Designing a minibinder for an SRPBCC family protein

The surface this binder covered was a beta strand near the start of the target's chain, together with the helix beside it. The target was an SRPBCC family protein from Actinomycetes, and the binder was an 84-residue miniprotein whose first strand paired with that target strand. All structures and binding effects described here were computed, not measured.

Target sequence: MRSTAEVSVAAVIEAEPKAVYERVADVASMGRWSPECVRTAAGVGPAPVGAEFKGTNKGPSGRSWSTRCRVMVARPGERFTFRVRFWGMPVATWDYRFRPVGDGTATEVTETAVDQRNRLLWFLGSAVSGVWDRSAHNAETMRETLERLRETLEAERRAG

Starting binder: MSRRHPYEIRIRERDERGAFRERVTFRDDRTGVEVTLVSVQPPGRPEPLWNIVDRDGRLLEEDPYDDRDAAVARAEELFDERRR

This is the structural model for those sequences.
């Protein structure tokens, strides 16, 4: 039996929910937002339910690892969820929720990561990545992801 | 104060024995203000208590809360006051 950990970060982005969703769900561009994910192998555009993609990640150790991902929920402007596995073993579930705020011209985005690793994968993944407090590390990288999304989307809105 | 810059960060952990820990942080990067709600589980108590602390871990109120929603609401009030 292994411990479970859930980290979520929420922020308001001055863009409409569908616009924010489209950037998050376009998993081919994930390397633009995520400080840990350096690239993805995926089709362009918002990924539908059942889409699979590969993420390549790099942690503080300088080592890289690849994971297989599958989109579990894709509700435009509302929710986007994907499951991460390594060699078939569960690693994490990432969930994005979009709630309109104000008059619907802004969005509260909640990014949630649920750690699903068994004890062996936890130990080996921690040693390889160099991250032994995954919850604290994720909180900071997730905050940075939301900040990068906000900066891009708000600049796009100003440009028209 | 604009709400567009604050973040809410929640960490929830449950170990193999079912012991529970939760931290909810309200953070304003512009002012440097943080207010954190921290669960504590006294021995023998079935439900957690909730403390509210500043960035340095100093209690902002001496008595903990036994109602998470009340604690969250109070932490938000303190956060908004301190980041003005």
């Amino acid at each position: 039996m292994r411990s479970t950990a859930e980290v979520s970060v929420a922020a308001v982005i001055e863009a409409e929910p569908k616009a924010v969703y489209e950037r998050v769900a376009d998993v081919a561009s994930m390397g633009r937002w995520s400080p840990e994910c350096v690239r993805t192998a995926a089709g362009v555009g918002p990924a539908p339910v059942g889409a699979e993609f590969k993420g390549t990640n790099k942690g503080p150790s300088g080592r890289s690892w690849s994971t297989r991902c599958r989109v579990m929920v894709a509700r435009p402007g509302e929710r986007f969820t994907f499951r991460v596995r390594f060699w078939g073993m569960p690693v994490a579930t990432w969930d994005y929720r979009f709630r309109p705020v104000g008059d619907g011209t802004a969005t509260e985005v909640t990014e949630t990561a649920v750690d699903q690793r068994n004890r062996l994968l936890w130990f080996l993944g921690s040693a390889v990545s160099g991250v032994w407090d995954r919850s604290a590390h994720n909180a900071e990288t997730m905050r940075e992801t939301l900040e990068r999304l906000r900066e891009t989307l708000e600049a796009e809105r100003r440009a028209g | 104060m604009s709400r567009r810059h604050p973040y809410e960060i929640r960490i929830r952990e449950r170990d193999e024995r079912g012991a529970f820990r939760e931290r909810v942080t309200f953070r304003d990067d512009r002012t440097g203000v943080e207010v954190t709600l921290v669960s504590v589980q006294p021995p023998g108590r079935p439900e957690p208590l909730w403390n509210i602390v500043d960035r340095d871990g100093r209690l902002l109120e001496e008595d903990p809360y036994d109602d998470r929603d009340a604690a969250v609401a109070r932490a938000e009030e303190l956060f908004d006051e301190r980041r003005r």

Each design was compared with the baseline, meaning the best binder up to that point. The first put glutamate in place of the binder's Tyr7, which lay against target Ala11 and Arg143 and hydrogen-bonded to Glu147. Predicted binding was far weaker. No reliable bound arrangement emerged, suggesting that the aromatic ring supplied packing a smaller, charged side chain could not.

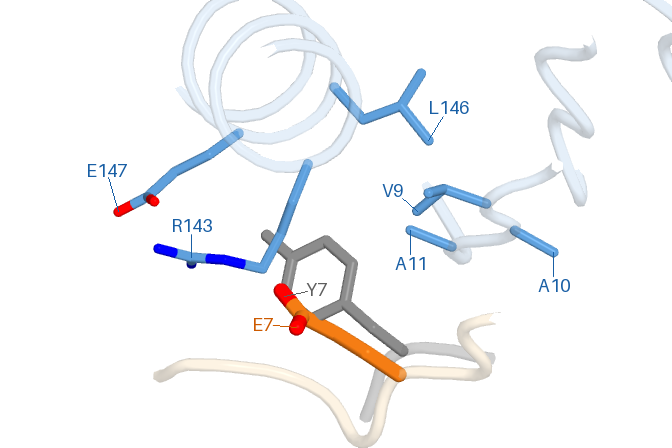
Glutamate (orange) replaces binder Tyr7 (gray), with target residues including Ala11, Arg143 and Glu147 in blue. Throughout, dashed lines are the polar contacts of just the one model drawn; the description keeps to bonds found in a majority of the models.

Next came glutamine in place of Glu8, whose backbone hydrogen-bonded to that of target Ala10. The design ranked about the same. The bond remained, and the negative charge seemed to matter little.

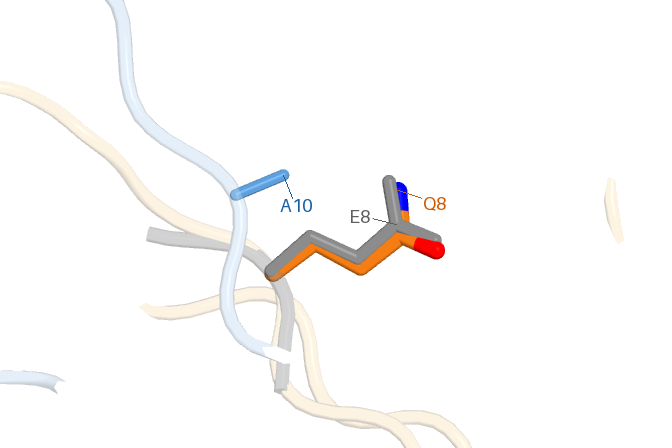
Glutamine replaces binder Glu8 beside target Ala10.

Alanine went in place of Glu13, which touched target Ala5 and hydrogen-bonded to Ser135, close to the similarly charged Asp133. This was predicted to impair binding. Alanine kept only the Ala5 contact, so losing the hydrogen bond probably outweighed any relief from repulsion.

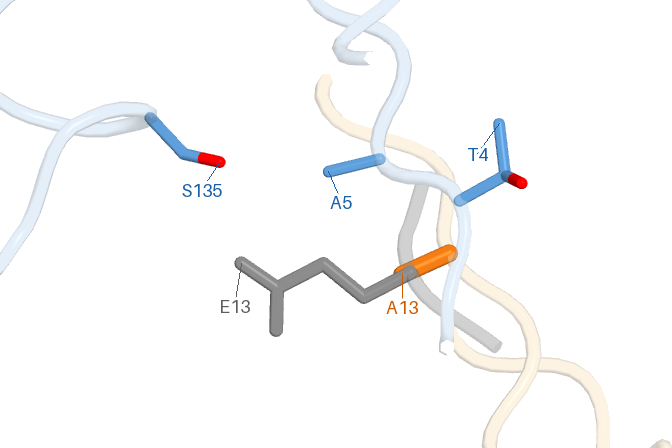
Alanine replaces binder Glu13 near target Ala5 and Ser135.

Proline in place of Glu8 revisited the residue paired with target Ala10. The ranking was essentially unchanged. However, the binder sat differently, with proline only grazing target Ala10 and Ala11. Proline lacks the backbone hydrogen used in strand pairing, which may explain the shift, though the contacts did not explain why the ranking held.

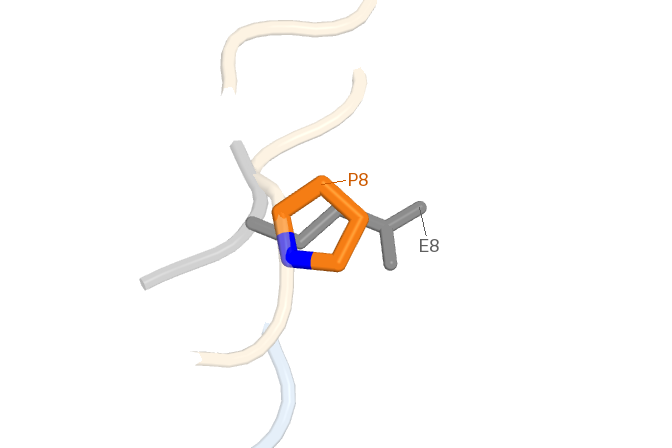
Proline replaces binder Glu8, with the old binder overlaid on the new pose.

Another design put valine in place of Glu8, again opposite target Ala10. It ranked better and became the baseline. The backbone bond persisted, and binder His5 gained a hydrogen bond to target Glu14. Valine branches close to the backbone and favors strands, so it may have steadied the pairing in a way glutamine and proline did not.

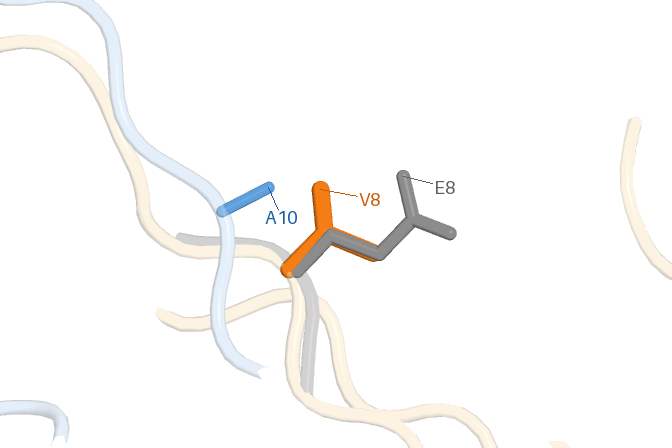
Valine replaces binder Glu8 opposite target Ala10.

Serine was then tried in place of Ile9, a strand residue resting against target Val9. The change was expected to hurt binding. Serine still reached Val9, but hydrogen bonds from binder Ser2 to target Glu154 and binder Tyr7 to target Glu147 disappeared, the latter giving way to packing. A small polar group was probably a poor partner for nonpolar valine.

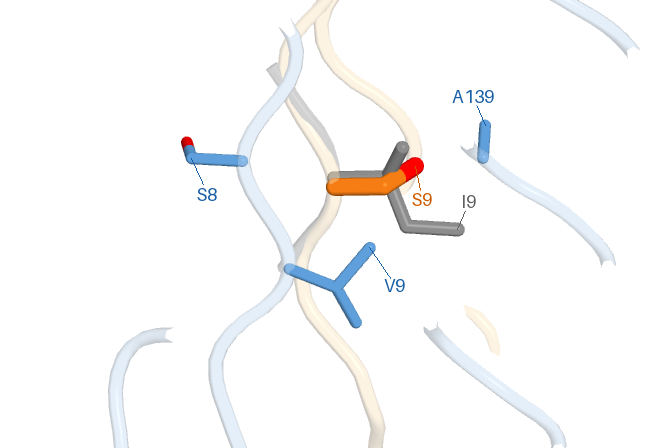
Serine replaces binder Ile9 near target Val9 and Ala139.

In the binder's opening loop, isoleucine went in place of Arg3, which formed a salt bridge with target Glu14. Predicted binding stayed about level. Isoleucine found no lasting contact, and binder Ser2 lost its bond to target Glu154, suggesting that neither lost interaction contributed much.

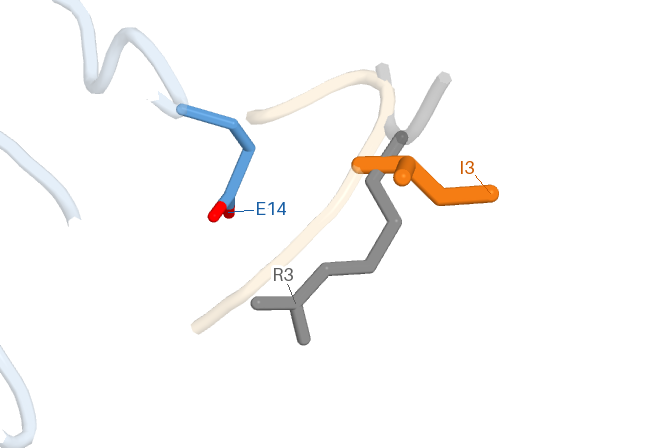
Isoleucine replaces binder Arg3 near target Glu14.

Histidine in place of Ile9 offered target Val9 a different neighbor. This design ranked far worse, and the binder could not be placed with confidence. Taken with the serine result, that suggested a need for a nonpolar side chain here, with a rigid, polar ring especially hard to accommodate.

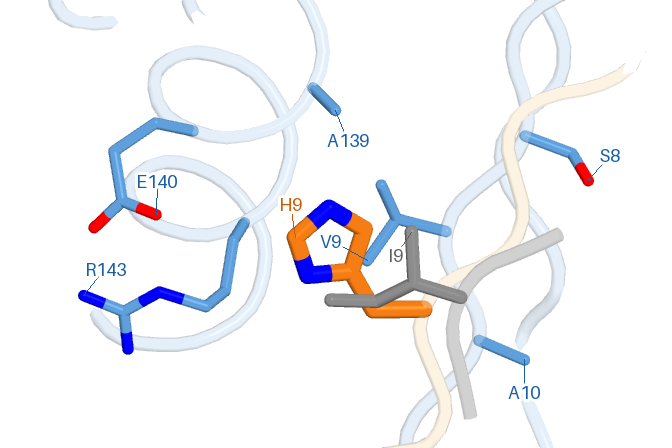
Histidine replaces binder Ile9 near target Val9, Ala139 and Arg143.

Asparagine went in place of His5, a loop residue that touched target Val12 and hydrogen-bonded to Glu14 and, through the backbone, Arg150. The ranking hardly moved. Only the Arg150 bond survived, and binder Ser2 lost its bond to target Glu154. The histidine ring's contacts were apparently dispensable.

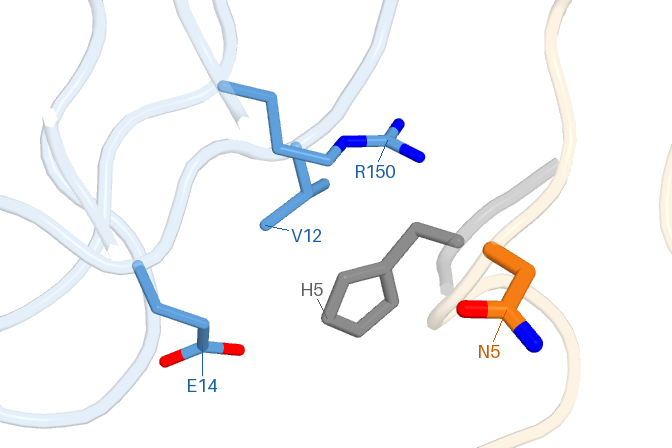
Asparagine replaces binder His5 near target Val12, Glu14 and Arg150.

Methionine in place of Arg14 altered a strand residue whose backbone paired with target Thr4. Little difference in binding was predicted. The pairing was retained, presumably because it did not depend on arginine's side chain.

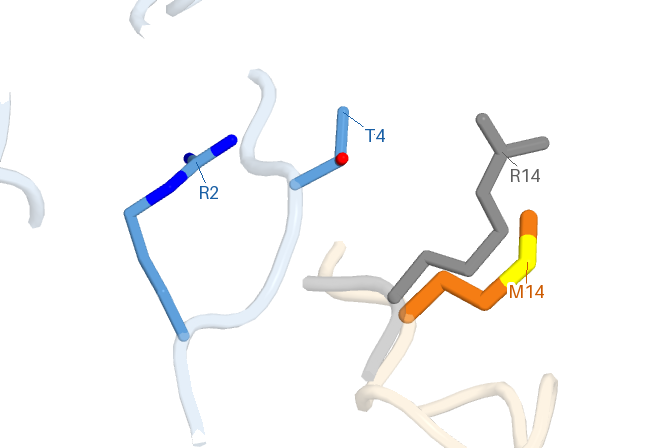
Methionine replaces binder Arg14 near target Arg2 and Thr4.

In the loop beyond the strand, isoleucine went in place of Glu16, which only brushed target Met1 in this baseline. The two designs ranked about equally. Isoleucine skimmed target Met1 and Ser3, probably too lightly to bury much nonpolar surface.

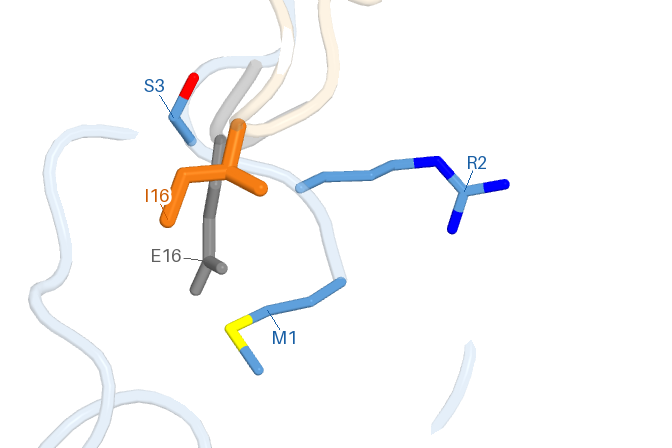
Isoleucine replaces binder Glu16 near target Met1, Arg2 and Ser3.

Methionine was then put in place of Arg10, whose backbone paired with target Ser8. The change was predicted to improve binding and joined Val8 in the baseline. Methionine kept the pairing and settled against target Glu6, while binder Arg12 gained a salt bridge to that same glutamate. Elsewhere, binder His5 packed against target Glu14, and binder Ser2 lost its bond to target Glu154. Removing one of two neighboring positive charges may have let the other engage Glu6 more effectively.

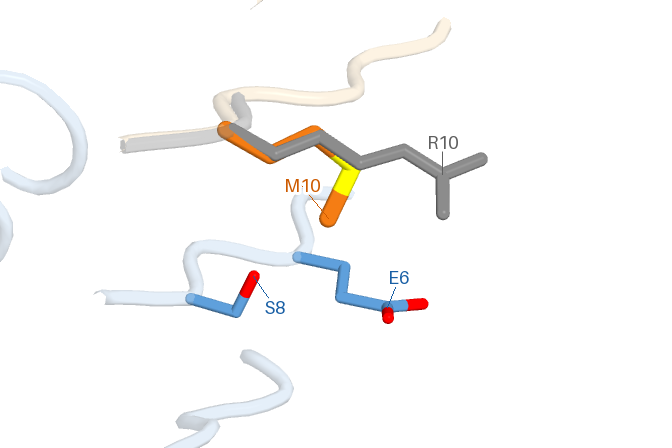
Methionine replaces binder Arg10 beside target Glu6 and Ser8.

Phenylalanine in place of Glu13 returned to the residue that touched target Ala5 and hydrogen-bonded to Ser135. Predicted binding was weaker. The ring contacted Ala5 but could not make the hydrogen bond, and binder Arg14 lost its pairing with target Thr4, although binder Arg27 gained packing against target Arg143. As with alanine, the missing polar partner for Ser135 was a likely cause.

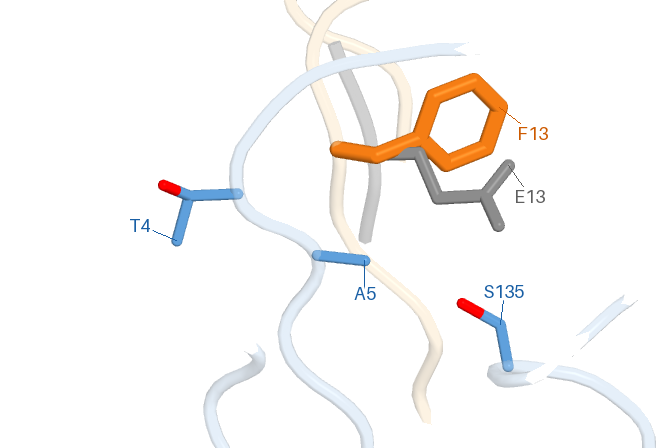
Phenylalanine replaces binder Glu13 near target Thr4, Ala5 and Ser135.

Leucine went in place of Arg12, which held target Glu6 through both a backbone hydrogen bond and a salt bridge. The result ranked far worse. Leucine preserved the backbone bond and lay against Glu6, pointing to the lost charge pairing as the probable cost.

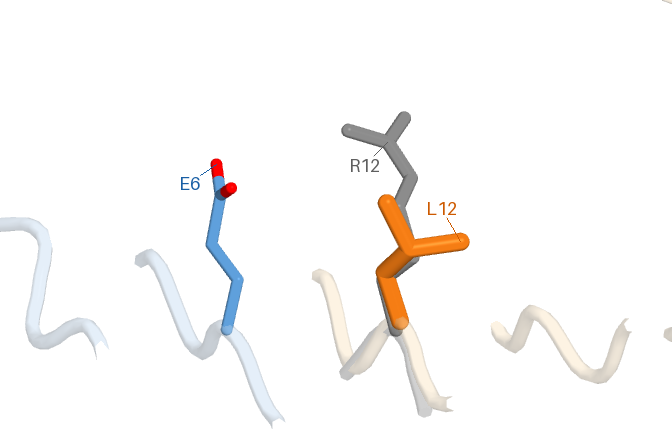
Leucine replaces binder Arg12 beside target Glu6.

Serine in place of Ile11 changed a residue nestled between Val7 on the target's strand and Ser135 and Ala139 on its helix. This was expected to hurt binding greatly. Serine scarcely reached target Glu6 and Val7. Binder Arg4 lost its salt bridge to target Glu147, binder His5 traded its Val12 contact and Glu14 hydrogen bond for a bond to target Arg150, and binder Met10 gained packing against target Ser8. Most likely, serine was too small and polar to fill the space between strand and helix.

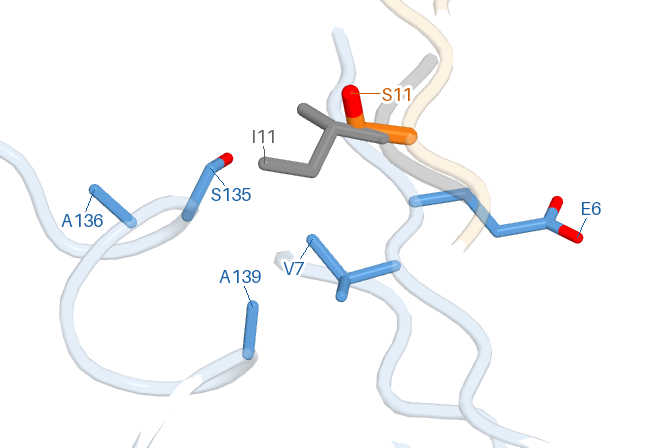
Serine replaces binder Ile11 near target Val7, Ser135 and Ala139.

On the binder's second strand, serine went in place of Arg27, which formed a salt bridge with target Glu140 but sat near the positively charged Arg143. Predicted binding was much the same. Serine hydrogen-bonded to target Arg143, and this bond, along with reduced repulsion, may have offset the lost salt bridge.

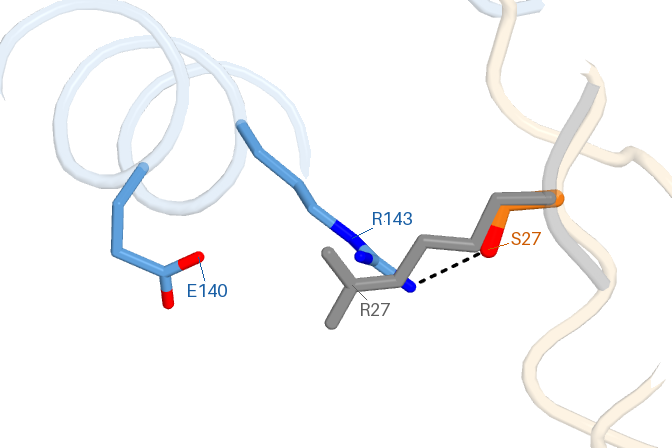
Serine replaces binder Arg27 near target Glu140 and Arg143.

Valine went in place of Pro6, which began the binder's first strand and made only glancing contact with target Ala10 and Ala11. The design ranked better and became the baseline. Valine itself merely brushed those residues and target Arg150, but the preceding loop changed partners. Binder Arg3 met target Val12, while binder His5 lost its packing there and its hydrogen bond to target Glu14. Binder Arg4 moved its salt bridge from target Glu147 to Glu154 and gained a backbone hydrogen bond to Arg150. Replacing rigid proline with a strand-favoring residue may have allowed the loop to settle more favorably.

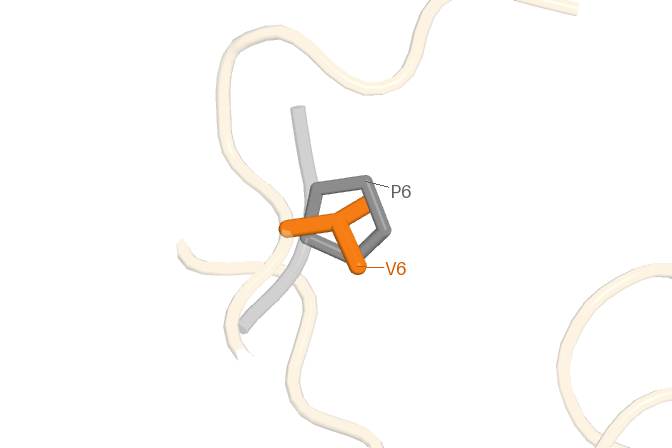
Valine replaces Pro6 in the binder.

That design was the best overall and ranked far better than the starting binder. It carried valine in place of Pro6, valine in place of Glu8 and methionine in place of Arg10, and its interface was predicted with confidence.

Final binder: MSRRHVYVIMIRERDERGAFRERVTFRDDRTGVEVTLVSVQPPGRPEPLWNIVDRDGRLLEEDPYDDRDAAVARAEELFDERRR

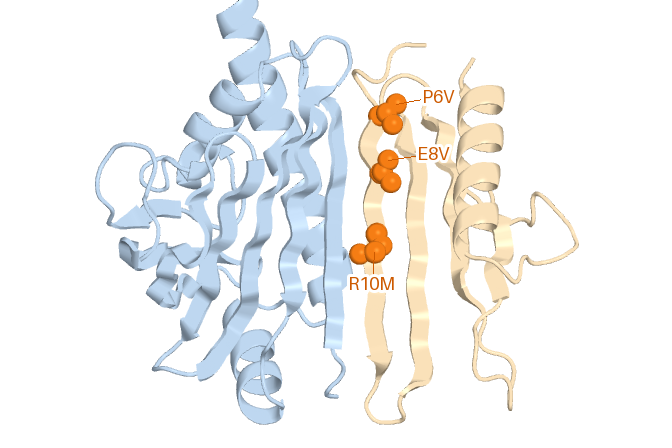
The final complex has the target in pale blue and the binder in pale orange, with side chains that differ from the start as orange spheres.

Against this target, the predictions favored a binder strand whose positions 8, 10, 12 and 14 paired backbone to backbone with target Ala10, Ser8, Glu6 and Thr4. Between those positions, they favored an aromatic ring at 7 against the target's helix, substantial nonpolar side chains such as isoleucine at 9 and 11, and a hydrogen-bonding glutamate at 13 for target Ser135. Target Glu6 was best served by arginine at binder position 12 with methionine at 10, and valine suited positions 6 and 8, probably by supporting the strand.

The changes tried at binder positions 3, 5, 14, 16 and 27 made little predicted difference. Those the predictions argued against were polar or charged replacements at 7, 9 and 11, and nonpolar replacements for the binder's Arg12 and Glu13.